# Side-chain recognition between an antibody Fv and an ASCH domain protein

The target was an ASCH domain-containing protein from Lactobacillaceae, possibly a single domain of a longer chain.

Target sequence: MRMGLAHDQFLLVKQGSKTIEIRLNDEKRQQLKVGDTIVFEDTTTAQTQRRTVSALEKFTSFAELYHKYRGPQVGSAPTDSETKMVADTYQLYTVWQEASFGVLAIHLQPAF

Starting antibody Fv, heavy and light chains: VH: QVQLQESGPGLVKPSETLSLTCTVSGFSVSGYLYHWVRQAPGKGLEWLGVIYPGINPSYNTPFTSRLTISVDTSKNQFSLKLSSVTAADTAVYYCARARSSYFDHWGQGTLVTVSS VL: EIVLTQSPDFQSVTPKEKVTITCRASQSVSNTLHWYQQKPDQSPKLLIKHASTLESGIPSRFSGSGSGTDFTLTINSLEAEDAATYYCQQVYQPPITFGQGTKLEIK

Predicted starting complex, target first:
Amino acid sequence: MRMGLAHDQFLLVKQGSKTIEIRLNDEKRQQLKVGDTIVFEDTTTAQTQRRTVSALEKFTSFAELYHKYRGPQVGSAPTDSETKMVADTYQLYTVWQEASFGVLAIHLQPAF
Amino acid sequence: QVQLQESGPGLVKPSETLSLTCTVSGFSVSGYLYHWVRQAPGKGLEWLGVIYPGINPSYNTPFTSRLTISVDTSKNQFSLKLSSVTAADTAVYYCARARSSYFDHWGQGTLVTVSS
Amino acid sequence: EIVLTQSPDFQSVTPKEKVTITCRASQSVSNTLHWYQQKPDQSPKLLIKHASTLESGIPSRFSGSGSGTDFTLTINSLEAEDAATYYCQQVYQPPITFGQGTKLEIK
């Protein structure tokens, strides 16, 4: 599956510090299975990298996800509050999309 | 213990601004969406709007020109202002907390009467 | 705007009977539909979330079913304390809307 990442998030995945990608559990993401390969594309540079899905974890809200996972592993600063992380995420997704689809934590490991 | 409590004047004159505060206790306001809902006497429930700290609120369409919802995280409070009120705005006003979509906690409600 | 139409508007029921309340949406809301109970002079209380999931602390005589446009709240063996108005709510798309309510009275 091919997915875009903002440049800063792409670099965090490349460095290995970001191990969880967060999306709506929309129709596209519902097709994911553990063991699938994701091809991430940097939306600024068009560079790509591959990761293997090691786990798929569903949440009803972004706040529930960020309560469990914080800091670099989700692509956030260690000092970011839960409120800030959720508010930043609502810049990308509406509360109605969250209510309709739910939230997916995509756990990543290196590709073979 | 999660509690939500509405406060504000019970009587407002026509054409003035209705102003209410919801005080949240027993938890941090982070992690939840906050809604205002009203109920005219003997009538059903009408959604007014929703807010999350740091995000612009969303309003029900009839209210977009008159309604302001805001949050003060330092006081664990969110508020409602409804301008240019008429008798049609007489209702019990509720604040409610939501995890994603369902409202798991409601305040007790406060009756606001719009009357000369 | 998604209109939710409940049926019936009002029902007088005998204790221990089964009660069924329906909610029809004007378009699909998937399972993003919730049920609330409001007793006289009280605030609403969440009963059922996501069409069929019972909220913690709610008696098991309450159940919900449905998906898309047609939803049902069922009370098995009604008790006197269940006299209230019941509302369905959709949160699938803005604005959030409620059904007009179903008032249950005990004979």

The site was mostly helical, drawing on target residues from Ala63 to His67, Glu82 to Tyr90 and Val95 to Ser100, with Thr60 and Ser61 in a loop. Numbering here is sequential along each chain and follows no antibody scheme.

At the start, the heavy chain's first two complementarity-determining loops, CDR-H1 and CDR-H2, lay against target Tyr90 and its neighbors, while CDR-H3 reached target Thr60 and Ala99. Target Trp96 sat among heavy Trp47 and Val50 and light Val91, Pro94 and Ile96.

All structures were predictions, and every binding outcome was computed from them, not measured. In each round, a script made one or more swaps in the reference, the best design up to that point.

## Round 1. Heavy p.Arg99Glu

Heavy p.Arg99Glu, in CDR-H3, was predicted to weaken binding greatly and was discarded. The arginine had only grazed target Thr60, Ser61 and Glu64, yet the variant could not be placed reliably on the target. Such faint contacts did not explain the loss, although reversing the charge may have introduced repulsion from Glu64.

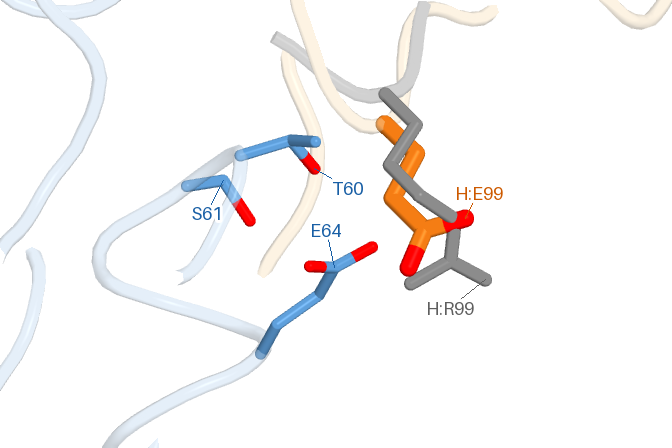
Heavy p.Arg99Glu is overlaid on the reference pose, with the old side chain in gray, the new one in orange and target Thr60, Ser61 and Glu64 in blue. Throughout, dashed lines are the polar contacts of just the one model drawn; the text follows the consensus of the predictions, so the two can differ.

## Round 2. Heavy p.Ser100Leu and light p.Thr32Arg

Pairing heavy p.Ser100Leu in CDR-H3 with light p.Thr32Arg in CDR-L1 was computed to be highly unfavorable, and the reference stood. The serine had rested against target Thr60 and hydrogen-bonded to its backbone, while the threonine had touched target Ala99. No dependable complex emerged afterward. Both replacements were bulkier and may have crowded the interface, but their effects could not be separated.

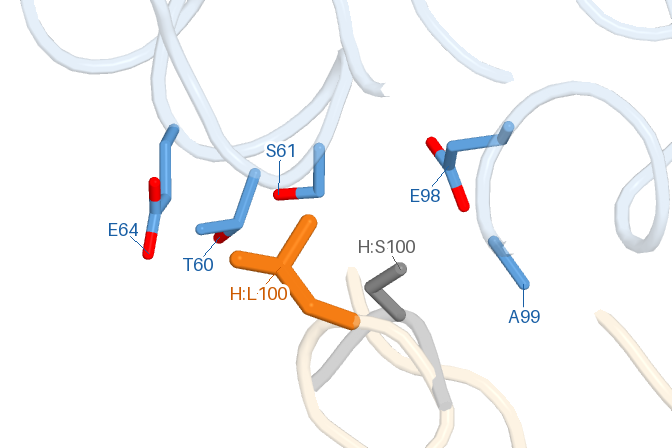
Heavy p.Ser100Leu is overlaid on the reference pose beside target Thr60, Ser61, Glu64, Glu98 and Ala99.

## Round 3. Heavy p.Leu33Val

The predicted effect of heavy p.Leu33Val, in CDR-H1, was strongly negative, so leucine stayed. It had nestled against target Tyr90 and Val95, whereas valine left the binding geometry uncertain. Valine, also hydrophobic but shorter and branched nearer the backbone, probably could not reach this nonpolar patch as well.

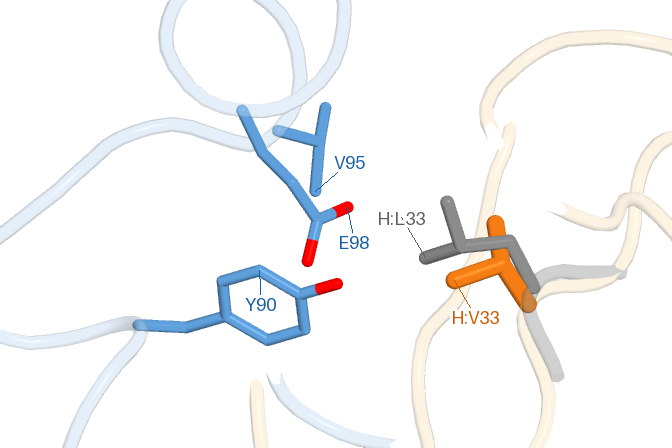
Heavy p.Leu33Val is overlaid on the reference pose near target Tyr90, Val95 and Glu98.

## Round 4. Light p.Tyr92His

Light p.Tyr92His, in CDR-L3, was predicted to strengthen binding, and the variant became the reference. The tyrosine had leaned on target Ser100 and formed a backbone hydrogen bond with it. Histidine preserved that bond and also hydrogen-bonded to the serine through its side chain, suggesting that the smaller imidazole ring suited this polar partner. Elsewhere, the heavy chain's own Ser100 gained packing against target Ser61 and Glu98.

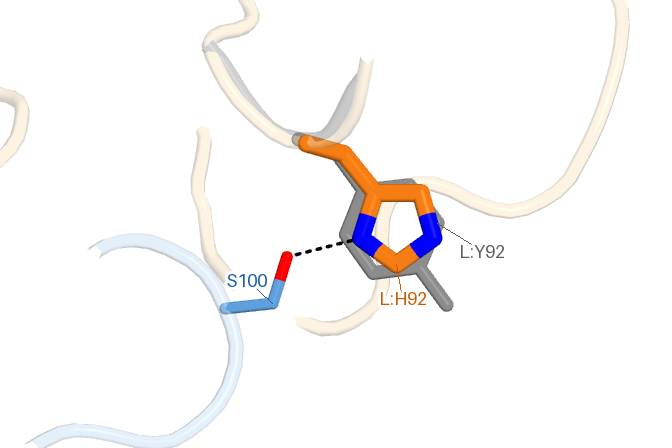
Light p.Tyr92His is shown with target Ser100.

## Round 5. Heavy p.Ser30Pro

Heavy p.Ser30Pro, in CDR-H1, was computed to be roughly neutral and was not adopted. Serine had sat against target Glu82 and Thr83, which proline merely brushed. Meanwhile, the packing of heavy Ser100 shifted from target Ser61 and Glu98 to Thr60. Close packing at heavy position 30 thus appeared to contribute little.

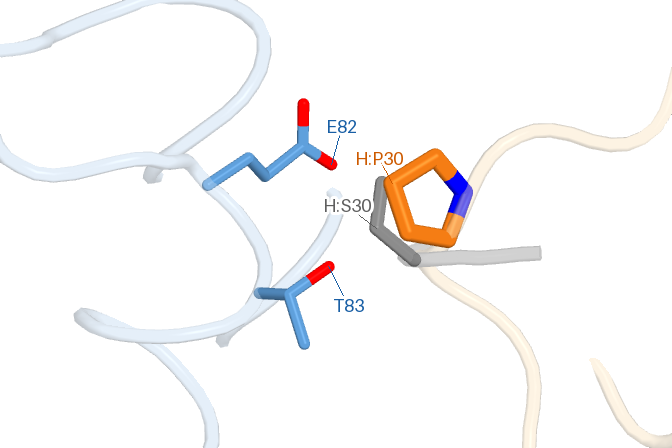
Heavy p.Ser30Pro appears beside target Glu82 and Thr83.

## Round 6. Heavy p.Leu33Phe

With heavy p.Leu33Phe, binding was predicted to weaken sharply, and the reference was retained. Leucine's fit against target Tyr90 and Val95 gave way to a complex too uncertain to interpret. The rigid ring may have been too large for the space. Taken with the valine result, this suggested that shape mattered here as well as hydrophobicity.

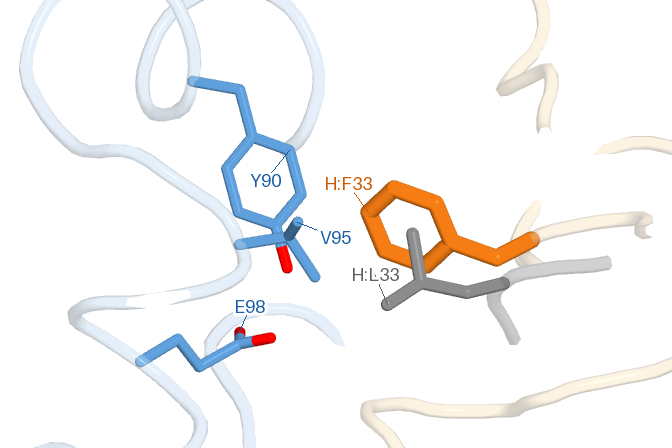
Heavy p.Leu33Phe is drawn with target Tyr90, Val95 and Glu98.

## Round 7. Heavy p.Tyr52Met and p.Tyr102Thr

Together, heavy p.Tyr52Met in CDR-H2 and p.Tyr102Thr in CDR-H3 had a large negative predicted effect, and neither was kept. Heavy Tyr52 had spread across target Thr83, Val86, Ala87 and Tyr90, while heavy Tyr102 had scarcely reached target Thr60. The variant had no trustworthy bound arrangement. Losing the broad contact of Tyr52 was a plausible cause, but Tyr102 might also have supported its own loop.

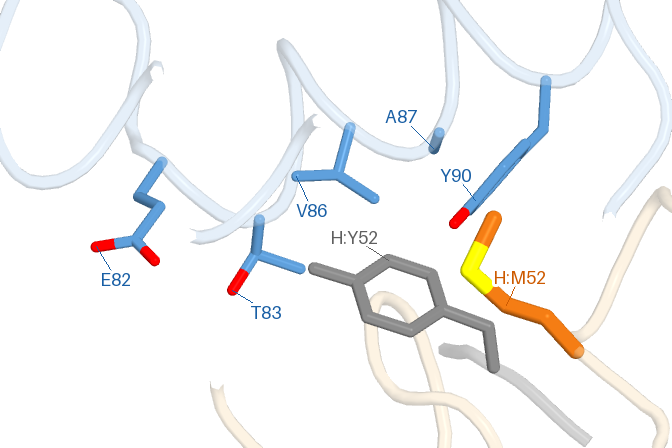
Heavy p.Tyr52Met is shown among target Glu82, Thr83, Val86, Ala87 and Tyr90.

## Round 8. Light p.Pro94Met

The CDR-L3 swap light p.Pro94Met was computed to be very unfavorable and was dropped. Proline had formed part of the wall around target Trp96, and with methionine the Fv could not be positioned with confidence. A long, flexible side chain may have sacrificed both proline's compact surface against the indole ring and its restraint on the loop backbone.

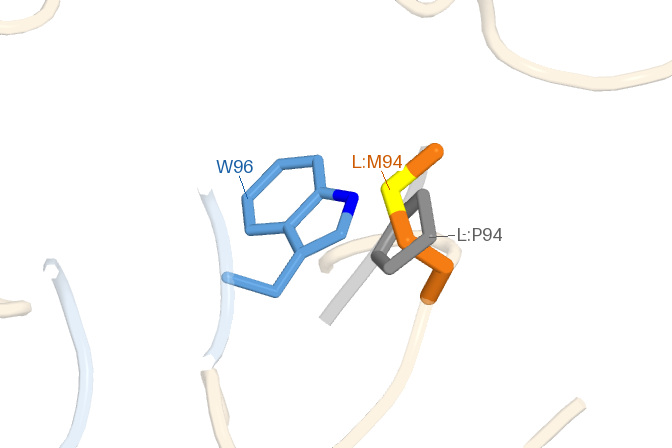
Light p.Pro94Met appears next to target Trp96.

## Round 9. Heavy p.Ser58His

Predicted binding was essentially unchanged by heavy p.Ser58His, in CDR-H2, so the reference held. Histidine settled against target Trp96, which serine had only skimmed, but heavy Pro53 lost its contact with target Thr83. The gain and the loss may have offset each other.

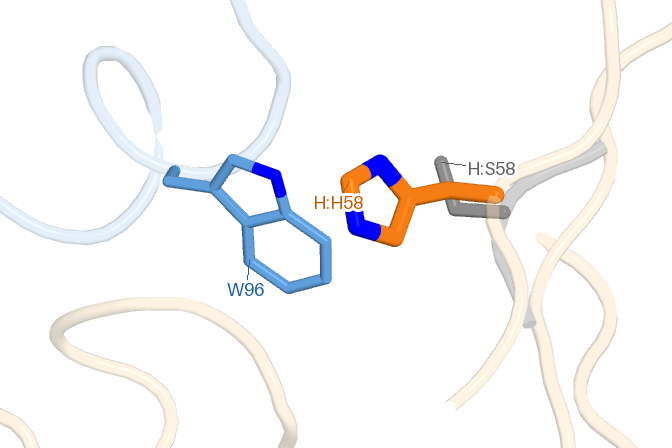
Heavy p.Ser58His is drawn beside target Trp96.

## Round 10. Heavy p.Ser58Asp and p.Ser100Ala

The combination of heavy p.Ser58Asp and p.Ser100Ala was computed to be favorable, and both swaps entered the reference. At position 58, a marginal contact with target Trp96 became packing and a hydrogen bond, presumably between the carboxylate and the indole NH. At position 100, alanine gave up serine's hydrogen bond to the target Thr60 backbone but fitted against Thr60 as well as Ser61 and Glu98.

Neighboring heavy Arg99 also gained packing against target Thr60 and a salt bridge to target Glu64, in keeping with the charge argument of round 1. Neither swap was tested alone, so the credit belonged to the pair.

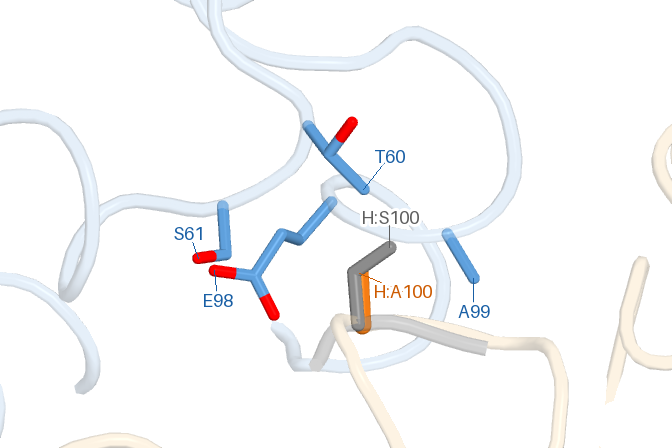
Heavy p.Ser100Ala is shown with target Thr60, Ser61, Glu98 and Ala99.

## Round 11. Heavy p.Gly31Leu

For heavy p.Gly31Leu, in CDR-H1, the predicted effect was positive, and the swap was carried forward. Glycine, lacking a side chain, had made only glancing contact with target Ala63 and Glu82. Leucine extended across target Ala63, Glu64 and His67. It probably covered helical surface that had been left open, where even the polar residues offered methylene groups or a ring face for packing.

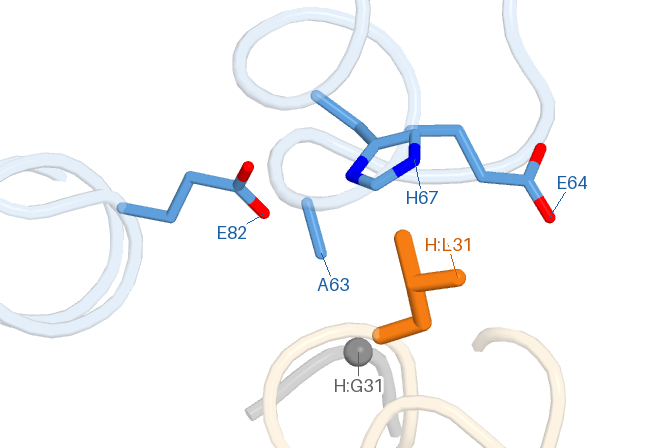
Heavy p.Gly31Leu appears with target Ala63, Glu64, His67 and Glu82.

## Round 12. Heavy p.Leu31Val

Heavy p.Leu31Val was predicted to weaken binding, leaving leucine in the reference. Valine still met target His67 but no longer lay against Ala63 or Glu64. This supported the inference that leucine's advantage came from its reach along the helix.

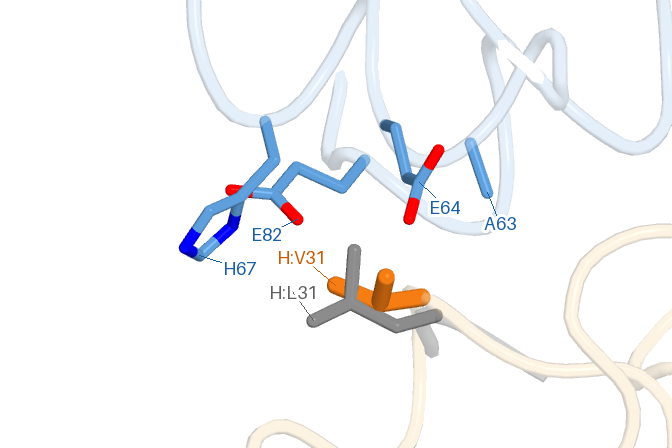
Heavy p.Leu31Val is drawn near target Ala63, Glu64, His67 and Glu82.

## Round 13. Heavy p.Leu33Arg and p.Tyr52Asn

Introducing heavy p.Leu33Arg with p.Tyr52Asn was computed to be severely unfavorable, and both were set aside. The leucine had contacted target Tyr90 and Val95, and the tyrosine target Thr83, Val86 and Tyr90. Their replacements yielded no credible model of the complex. A charged group and a short amide probably matched this largely nonpolar surface poorly, though each one's share was unknown.

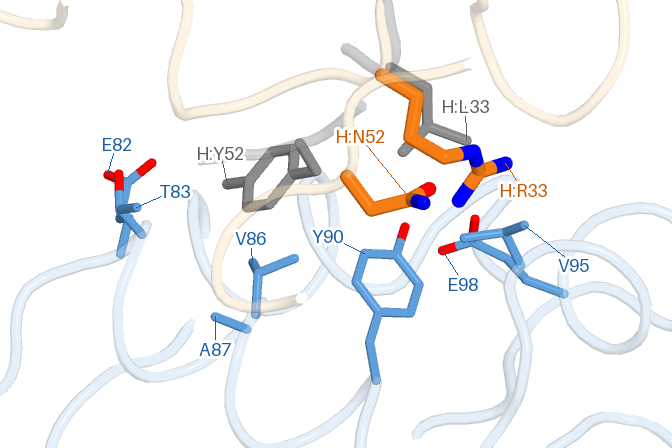
Heavy p.Leu33Arg and p.Tyr52Asn are overlaid on the reference pose, with target residues including Thr83, Val86, Tyr90 and Val95.

## Round 14. Heavy p.Ile55Phe

A strongly negative predicted effect followed heavy p.Ile55Phe, in CDR-H2, and isoleucine was retained. It had tucked against target Ala87 and Tyr90, whereas the phenylalanine variant had no well-defined placement. Although aromatic rings can pair well with tyrosine, the space here seemed better suited to a compact, branched side chain.

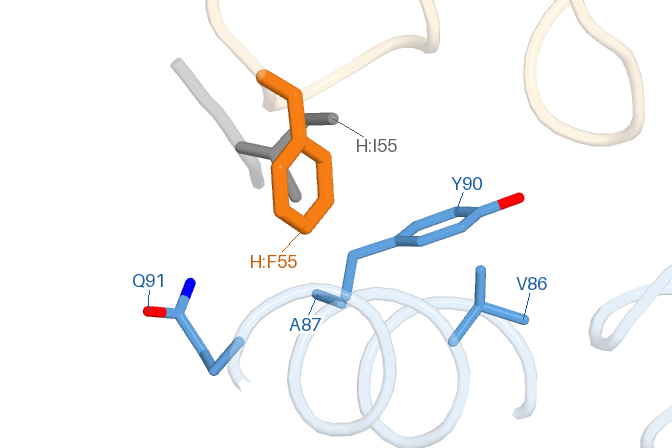
Heavy p.Ile55Phe is shown beside target Val86, Ala87, Tyr90 and Gln91.

## Round 15. Light p.Thr32Leu

The predicted effect of light p.Thr32Leu was about neutral, and the reference kept threonine. Leucine maintained the contact with target Ala99 and extended it to target Ser100. However, light His92 lost its hydrogen bonds to that serine, and heavy Arg99 no longer rested on target Thr60. The added packing apparently did no more than compensate.

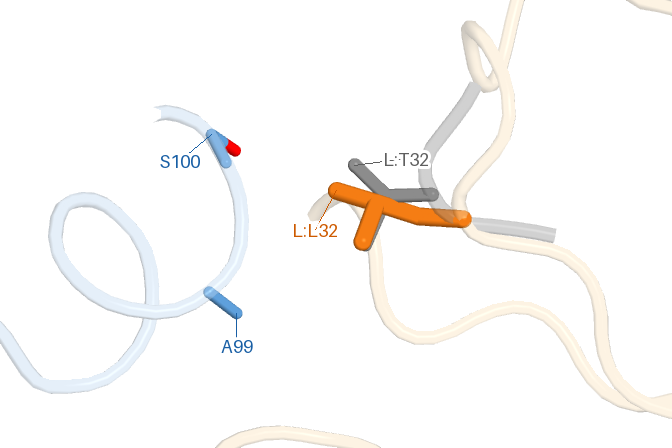
Light p.Thr32Leu appears with target Ala99 and Ser100.

## Round 16. Heavy p.Tyr52Leu

Heavy p.Tyr52Leu was predicted to weaken binding greatly and was rejected. Tyrosine had covered target Thr83, Val86 and Tyr90, and with leucine the bound orientation was unresolved. Unlike rounds 7 and 13, this swap isolated position 52, suggesting that the helix was better served by tyrosine's broad ring than by a smaller aliphatic group.

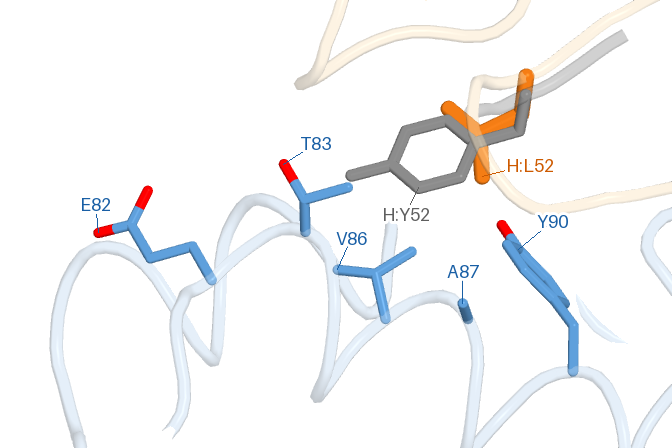
Heavy p.Tyr52Leu is drawn among target Glu82, Thr83, Val86, Ala87 and Tyr90.

## The resulting design

The best design was the reference established in round 11, carrying light p.Tyr92His and heavy p.Gly31Leu, p.Ser58Asp and p.Ser100Ala. It was computed to be far more favorable than the start, and its interface was predicted with confidence.

Final sequences: VH: QVQLQESGPGLVKPSETLSLTCTVSGFSVSLYLYHWVRQAPGKGLEWLGVIYPGINPDYNTPFTSRLTISVDTSKNQFSLKLSSVTAADTAVYYCARARASYFDHWGQGTLVTVSS VL: EIVLTQSPDFQSVTPKEKVTITCRASQSVSNTLHWYQQKPDQSPKLLIKHASTLESGIPSRFSGSGSGTDFTLTINSLEAEDAATYYCQQVHQPPITFGQGTKLEIK

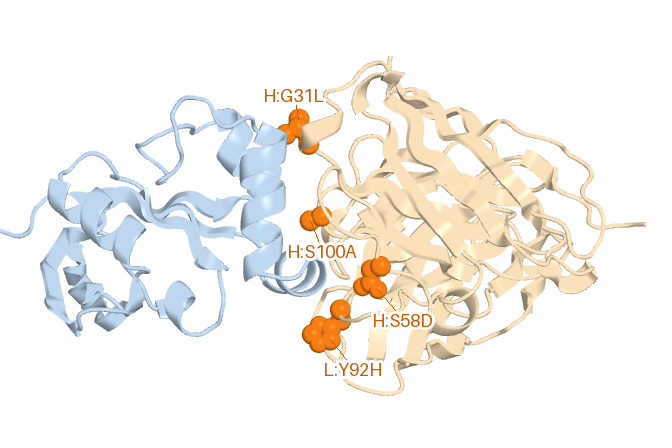
The whole final complex is shown with the target in pale blue, the binder in pale orange and the side chains that differ from the start as orange spheres.

## What the target asked of a binder

The predictions favored a closely fitted, largely nonpolar core. Heavy Leu33, Tyr52 and Ile55 supplied an aromatic ring and medium-sized aliphatic groups around target Tyr90. Heavy Trp47 and Val50 and light Val91, Pro94 and Ile96 enclosed target Trp96.

Around that core, they favored leucine's reach at heavy position 31, toward target Ala63, Glu64 and His67, and a hydrogen-bonding histidine at light position 92, facing target Ser100. Positively charged heavy Arg99 suited target Glu64. A hydrogen-bond acceptor for target Trp96, heavy Asp58, was favored jointly with the small heavy Ala100.

The predictions argued against valine or phenylalanine at heavy position 33, losing the ring at 52, adding one at 55, shortening leucine at 31 and reversing the charge at 99. Methionine in place of light Pro94 was also disfavored, as was leucine at heavy position 100 combined with arginine at light position 32. Extra packing from heavy His58 or light Leu32, each accompanied by lost contacts elsewhere, brought no predicted gain.